The target is a Knr4/Smi1-like domain-containing protein from Streptomyces, and the binder is an 82-residue minibinder.

Target sequence: MTPDPLLLRALIDASPLIDGLPGGAPGEWIAAAEATVGPLPASYRWWLGTYRAGRVGVGVLADVAPPPHHDDTVEDITAGWRRADQDRLWFCAESDGGGDRYGFALDRSRGAEYEIVRRDPWTGEEEPFADTFAGFLTVCAARESGFRDGPVPDLARLWRTAPGVRLGNGTTVYGPHVLTARNTAHRVRDRAPHWTLVGDDGAGHGYLTRHHGRDRTSVYRADLGALDGDAAATGERVTGDLVAWLSGLSELSDPA

Starting binder sequence: SRREDQRARDLYDDLMDAAYDVAEELIDRGGEGGKEAKALKQQLKNIVEEFFRAGDQIAFAKAMIPRLQEILARLREILAAQ

Predicted complex (target, then binder):
Amino acid sequence: MTPDPLLLRALIDASPLIDGLPGGAPGEWIAAAEATVGPLPASYRWWLGTYRAGRVGVGVLADVAPPPHHDDTVEDITAGWRRADQDRLWFCAESDGGGDRYGFALDRSRGAEYEIVRRDPWTGEEEPFADTFAGFLTVCAARESGFRDGPVPDLARLWRTAPGVRLGNGTTVYGPHVLTARNTAHRVRDRAPHWTLVGDDGAGHGYLTRHHGRDRTSVYRADLGALDGDAAATGERVTGDLVAWLSGLSELSDPA
Amino acid sequence: SRREDQRARDLYDDLMDAAYDVAEELIDRGGEGGKEAKALKQQLKNIVEEFFRAGDQIAFAKAMIPRLQEILARLREILAAQ
């Protein structure tokens, strides 16, 4: 699924963790960086064009500004590129002393995106972090918010790629910036406390999945006006794989 | 620190998921082990509900880790005895 720029903007606006420079970088600065390091991933190019640089919590995001516009306290995305044996492009470094770095894994592409790794600078150990730059921002925002509606594996998987989905047919699956508010608005904690409302159809139905247990991947559609404690008993199962289901609906609704 | 909080929350989630998985397997198998697993699963459910009512979910998750470890250990003992 391709990250929706409007949802990404809404995530950024709603997250006190994410702080950018509105107005973005001129296209020629981005083009000059790409002339040096090769094509940048699509969601990161969107970020550069919209916000340029900034921070995510203690993580300082790299810049593309050439001299004399470059802030010497901020790393340039082209820094370190001249090391020919490196298949990483580092875009974020935590500023809290010996902090982790986040980079694009240039050997692990996903269409117009690269997967994101997190590296401990002292040990050199890497772990997967997100599937796209948009997913990097989404996962960071989700972790900072304390995720009050419990772990939902298919949302966690989706959020590594994008801050939710809004389809042309009205189907919406929530990002971390709206999940809690939607569950609060429908009193899901009171009415169905072992379920999470992960989305809606814009027509009075919600999509729910279990927090825990062996079947946390079945998605049930239920009447939002009549939620009760067991969506499996009163709802209709619409899929066993939220992300695959959304991908299928996206192809039917919008051939982009 | 934020890294310690993230690790604690991940551990809480992993323990909860593992405990639920074992409890549901034992419940499906039935018997005295299944009855005890059902009681332990109810404790897990109560913890989940408390988690949502907590003012500080990270602090709650950290506090519950020893309890989740005990529940998971007991569930695994029941499973091994079958």

Every structure, contact and outcome described here is computed, not measured, so each statement about binding is a prediction.

Step 1 combines three replacements, R3M/E24R/F52V, and the result is expected to be a far weaker binder than the parent sequence, which stays unchanged. In the parent model, binder Arg3 forms a salt bridge with target Asp100, though target Arg118 lies close by with the same charge. Binder Glu24 pairs with target Arg214, and binder Phe52 lies against target Arg189 and His211, with its backbone hydrogen-bonded to Arg189. The variant's complex is not modelled with confidence, so its new contacts cannot be read. Placing Arg24 near Arg214 brings like charges together, which may contribute, but the three effects cannot be separated.

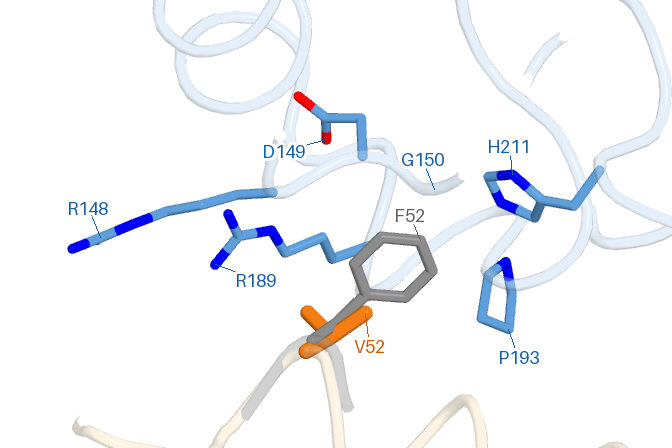
Close-up of F52V, laid onto the earlier design's pose, with the old side chain gray, the new one orange and target residues including Arg189, Pro193 and His211 blue. In every panel, a dashed line is a polar contact in that particular model; the text follows the consensus of the predictions, so the two can differ.

Step 2 makes a single replacement, F52N, on helix 2. It is expected to be a stronger binder and becomes the parent sequence. Phe52 rests on target Arg189 and His211, and its backbone hydrogen-bonds to Arg189. Asn52 keeps the contact with Arg189, gives up the one with His211, and gains a hydrogen bond from its side chain to the backbone of target Pro193. A likely reason for the gain is that a polar side chain can form this bond, whereas the hydrocarbon ring of Phe cannot.

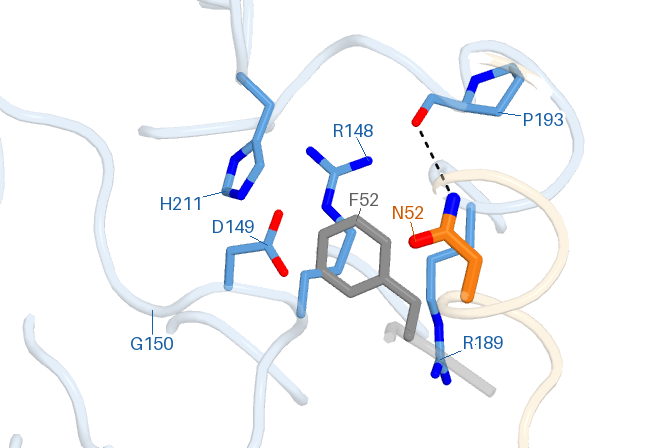
Close-up of F52N, with target residues including Arg189, Pro193 and His211.

Step 3 brings together R9Y/Y20E/N52Q, and a far weaker binder is expected; Asn52 and the rest of the parent sequence are retained. Before the change, binder Arg9 makes only slight contact with target Phe147 and Arg148, Tyr20 lies against His212 and Gly213, and Asn52 holds the backbone of Pro193. Afterwards the binder's placement is too uncertain for contacts to be assigned. Swapping the aromatic ring of Tyr20 for a charged, non-aromatic group may be part of the problem, but no single replacement can be blamed.

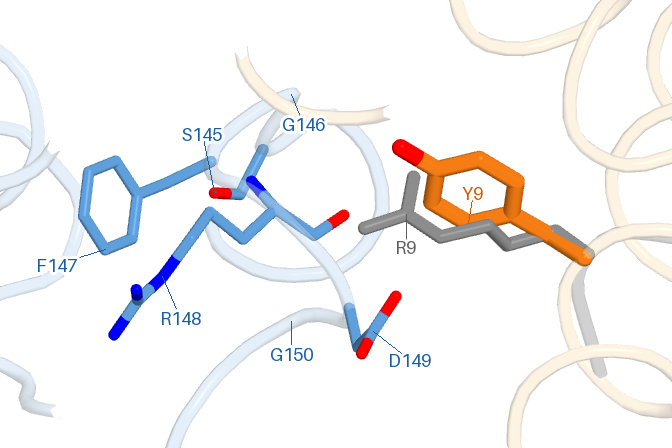
Close-up of R9Y, laid onto the earlier design's pose, with target residues including Gly146, Phe147 and Arg148.

Step 4 tests E24D alone, on helix 1. The variant is expected to be a weaker binder, so Glu24 stays. Glu24 touches target Gly213 and Arg214, forms a salt bridge with Arg214, and hydrogen-bonds through its side chain to the Arg214 backbone. Asp24 keeps that hydrogen bond and some contact with Arg214, but loses the salt bridge and the contact with Gly213. The charge is the same, so the shorter side chain is the probable cause.

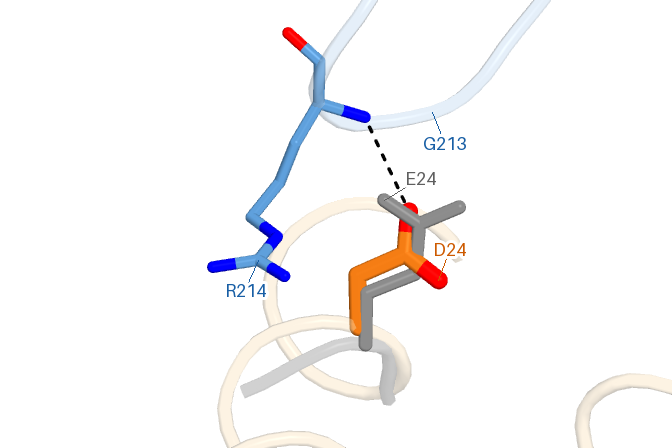
Close-up of E24D, with target residues Gly213 and Arg214.

Step 5 is another single replacement, Y12K, also on helix 1. Predicted binding falls sharply, and the parent sequence keeps Tyr12. This outcome is not explained by the interface: Tyr12 has no lasting contact with the target, and the Lys12 variant gives no reliable placement to compare. One possibility is that exchanging an aromatic residue for a charged one disturbs the binder itself.

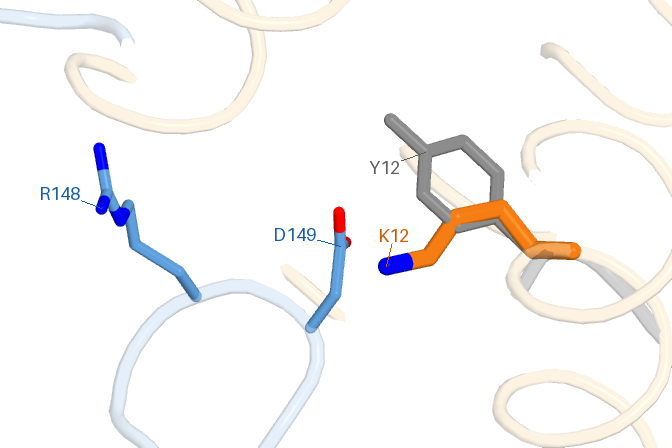
Close-up of Y12K, laid onto the earlier design's pose, with target residues Arg148 and Asp149.

Step 6 pairs two neighbors on helix 1, Y20Q/D21Y. The pair is expected to be a far weaker binder and is not adopted. Tyr20 sits against target His212 and Gly213, while Asp21 lies against Arg214. The replacements remove the aromatic ring from position 20 and the negative charge from position 21, beside a positively charged target residue. Either loss could matter, but the new complex is not predicted confidently and the two were not tested apart.

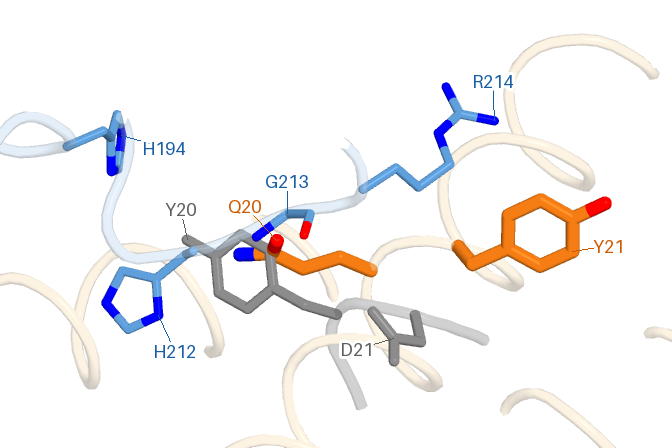
Close-up of Y20Q and D21Y, with target residues His194, His212, Gly213 and Arg214.

Step 7 joins Y20I on helix 1 with E49K on helix 2. Again a far weaker binder is expected, and the parent sequence stands. Tyr20 has the contacts already described; Glu49 lies against target Pro193 and His194 and hydrogen-bonds to His194. Ile20 is greasy but not aromatic, and Lys49 reverses the charge of Glu49. Both changes are plausible sources of harm, with no dependable model to show which dominates.

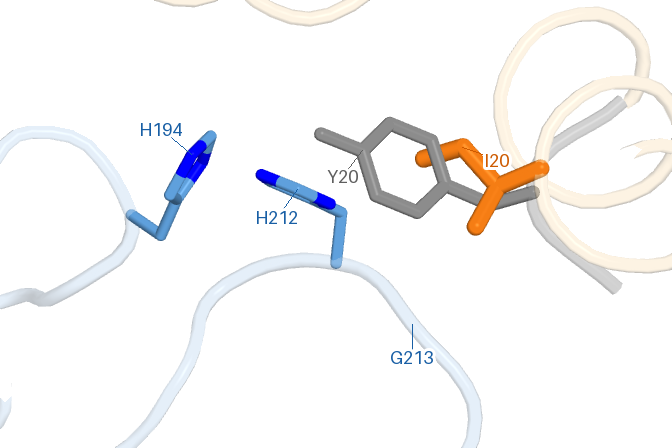
Close-up of Y20I, with target residues His194, His212 and Gly213.

Step 8 tries R2H/K45Q and is expected to bind about as well as the parent sequence, which is left as it was. Neither Arg2 nor His2 holds a lasting contact with the target. On helix 2, Lys45 and Gln45 both rest against target His194. That shared contact suggests that a positive charge is not essential at position 45.

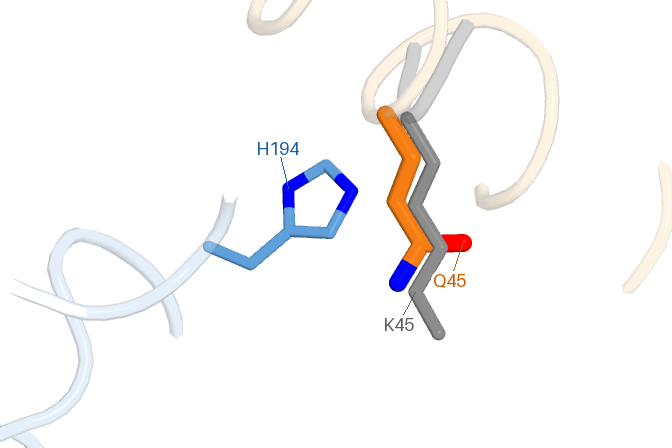
Close-up of K45Q, with target residue His194.

Step 9 combines D17N with K45Q. This pair is expected to be a stronger binder, and both replacements enter the parent sequence. Asp17, on helix 1, hydrogen-bonds to target His212 and forms a salt bridge with Arg216; Asn17 keeps only the hydrogen bond. Position 45 again keeps its contact with His194. Because K45Q made little difference alongside R2H, D17N is the likelier source of the gain, though it was not tested alone. The contacts do not show why losing a salt bridge should help.

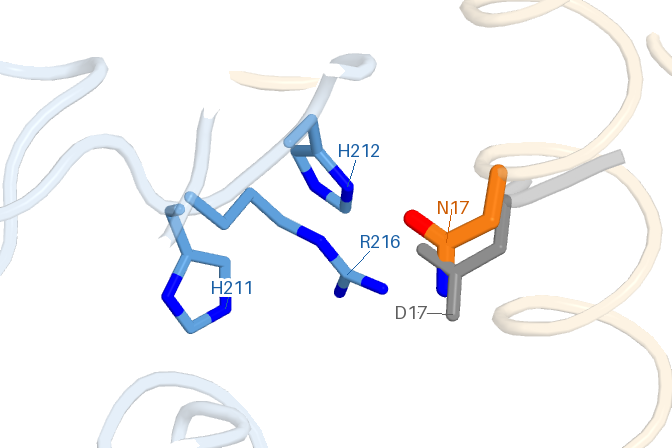
Close-up of D17N, with target residues His211, His212 and Arg216.

Step 10 replaces one residue on helix 2 and one on helix 3, E49L/I58Y. The outcome is a far weaker predicted binder, and neither change is kept. Glu49 contacts Pro193 and His194, including the hydrogen bond to His194, and Ile58 lies against target Phe147. Leu49 cannot form a side-chain hydrogen bond, a probable handicap. The effect of the larger, aromatic Tyr58 remains unknown, since the complex is not confidently placed.

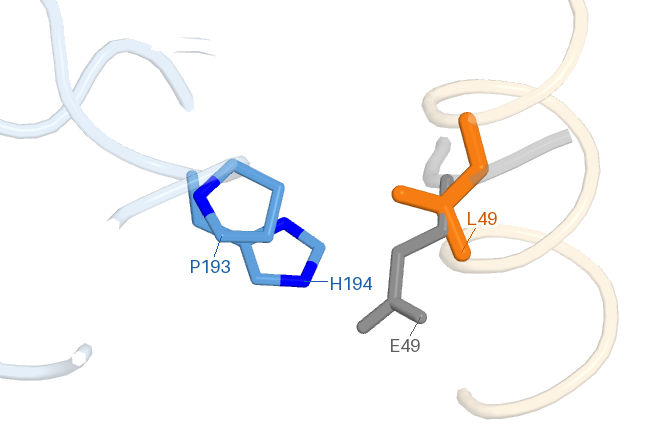
Close-up of E49L, with target residues Pro193 and His194.

Step 11 makes E24D/E25Q, two adjacent replacements on helix 1. It is expected to be a weaker binder, so both glutamates remain. Asp24 once more keeps its hydrogen bond to the Arg214 backbone but loses the salt bridge and the contact with Gly213. Gln25 still touches Arg214, yet, being uncharged, cannot keep the salt bridge that Glu25 makes there. E24D was already unfavorable by itself, so any added cost from E25Q is uncertain.

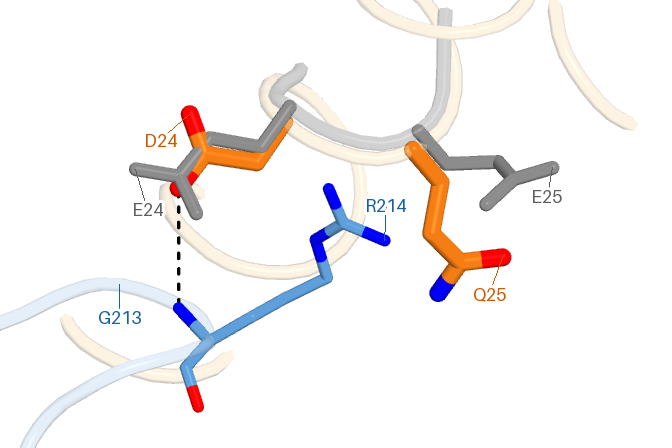
Close-up of E24D and E25Q, with target residues Gly213 and Arg214.

Step 12 is the single replacement F51L on helix 2, with no clear change in expected binding; the parent sequence keeps Phe51. Phe51 lies against target Phe147 and Arg148, while the smaller Leu51 reaches only Phe147. The hydrogen bond from Asn52 to the Pro193 backbone also disappears from the model. The contacts do not explain why these losses carry no visible cost.

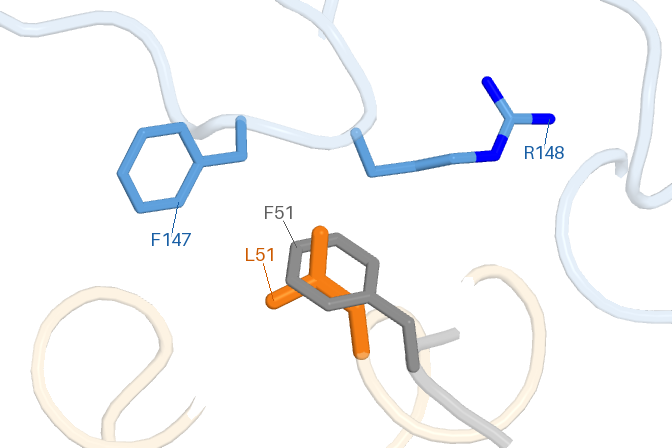
Close-up of F51L, with target residues Phe147 and Arg148.

Step 13 changes position 49 alone, with E49H. The variant is expected to be a far weaker binder, and Glu49 is retained. This isolates the position: one replacement is enough to lose a confident complex. Glu49 normally lies against Pro193 and hydrogen-bonds to His194. Histidine is polar but lacks glutamate's negative charge, which may be what this spot requires.

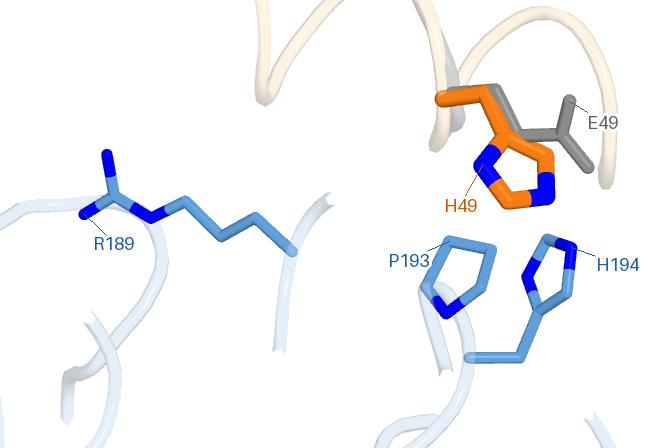
Close-up of E49H, laid onto the earlier design's pose, with target residues Arg189, Pro193 and His194.

Step 14 couples N17D, a return to the original residue, with E49R. Much weaker binding is predicted, and the parent sequence is unchanged. Asn17 hydrogen-bonds to His212, and Glu49 to His194. Arg49 swaps a negative charge for a positive one, and the loss of Glu49 was damaging on its own in the previous step. It is therefore a likely contributor, while the share due to Asp17 stays open.

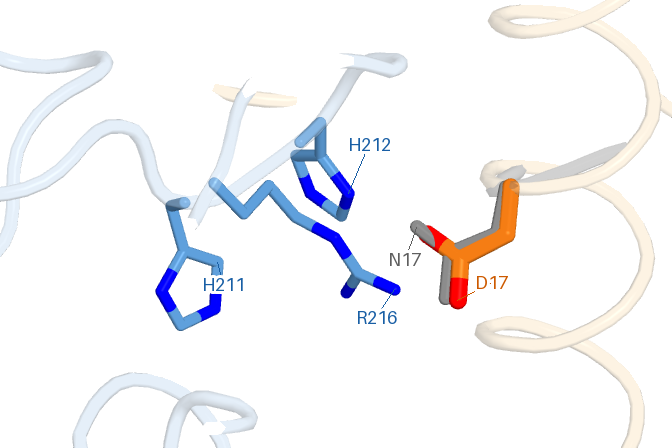
Close-up of N17D, laid onto the earlier design's pose, with target residues His211, His212 and Arg216.

Step 15 introduces R9K/D10Y on helix 1. The result is expected to be a stronger binder, and both replacements are carried forward. Arg9 rests against target Phe147, a contact Lys9 does not keep. Asp10 has no lasting contact, whereas Tyr10 lies against Arg148 and hydrogen-bonds to it through its backbone. Nearby, the unchanged Asp14 gains a salt bridge with Arg148. The new contacts around Arg148 probably outweigh the one lost at position 9, although the pair was tested only together.

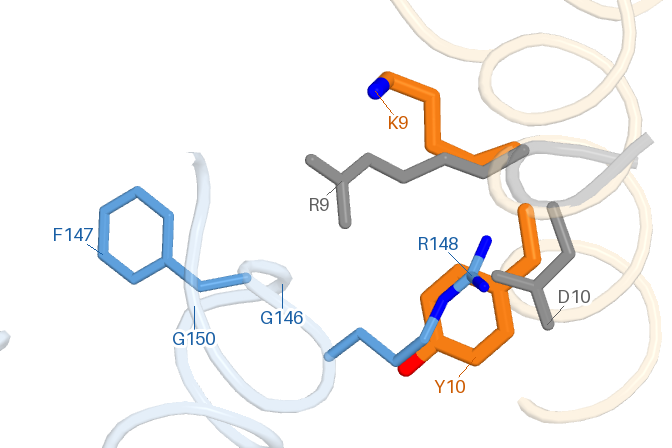
Close-up of R9K and D10Y, with target residues Gly146, Phe147, Arg148 and Gly150.

Step 16 adds Q6L/D13E on helix 1 and Q57E on helix 3. Together they are expected to give a stronger binder, and all three join the parent sequence. Leu6 touches Arg143 lightly, as Gln6 did, and adds slight contact with Gly146. Position 13 grazes Arg148 before and after. The clearest difference is at position 57, where Gln has no lasting contact and Glu forms a salt bridge with target Arg189. Opposite charges make this a reasonable explanation, but not a proven one.

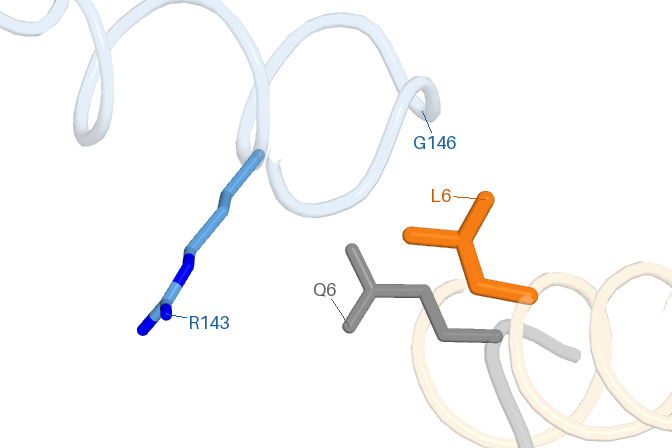
Close-up of Q6L, with target residues Arg143 and Gly146.

The last parent sequence is the best design overall, and it is expected to be a far stronger binder than the starting one. It carries Q6L, R9K, D10Y, D13E, D17N, K45Q, F52N and Q57E.

Final binder sequence: SRREDLRAKYLYEDLMNAAYDVAEELIDRGGEGGKEAKALKQQLQNIVEEFNRAGDEIAFAKAMIPRLQEILARLREILAAQ

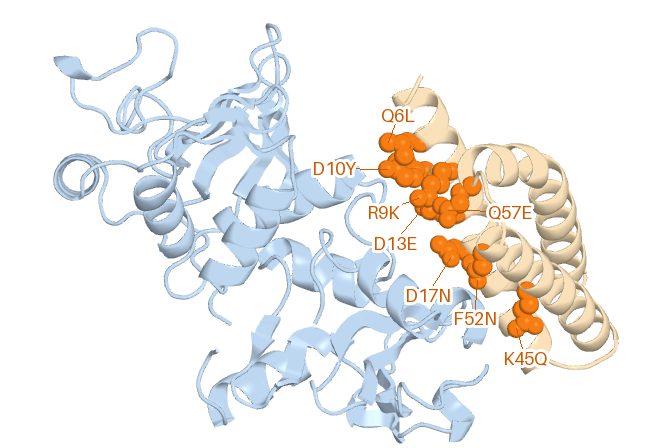
The whole final complex, with the target pale blue, the binder pale orange and the side chains that differ from the start shown as orange spheres.

The predictions favor a binder that meets this target's arginines with acids. Around Arg214, position 24 favors Glu: the shorter Asp is weaker even alone. Glu25 and Asp28 also form salt bridges there, although Gln25 was tested only alongside E24D and Asp28 was never changed. Asp14 and Glu57 serve Arg148 and Arg189 in the same way.

Position 49 is the most sensitive contact tested. Glu is favored beside Pro193 and His194; His fails alone, and Lys, Leu and Arg fail in combinations. Position 52 favors Asn, whose side chain reaches the Pro193 backbone. Position 20 appears to want the aromatic Tyr against His212 and Gly213, since Glu, Gln and Ile all accompany large losses, though never alone. Asn17 and Tyr10 look favorable within their pairs.

Positions 45 and 51 seem more tolerant: Lys or Gln, and Phe or Leu, are predicted to serve about equally well. What the predictions advise against is placing positive charge near Arg214, giving up Glu49, or replacing Tyr12 with Lys, even though Tyr12 has no lasting contact with the target.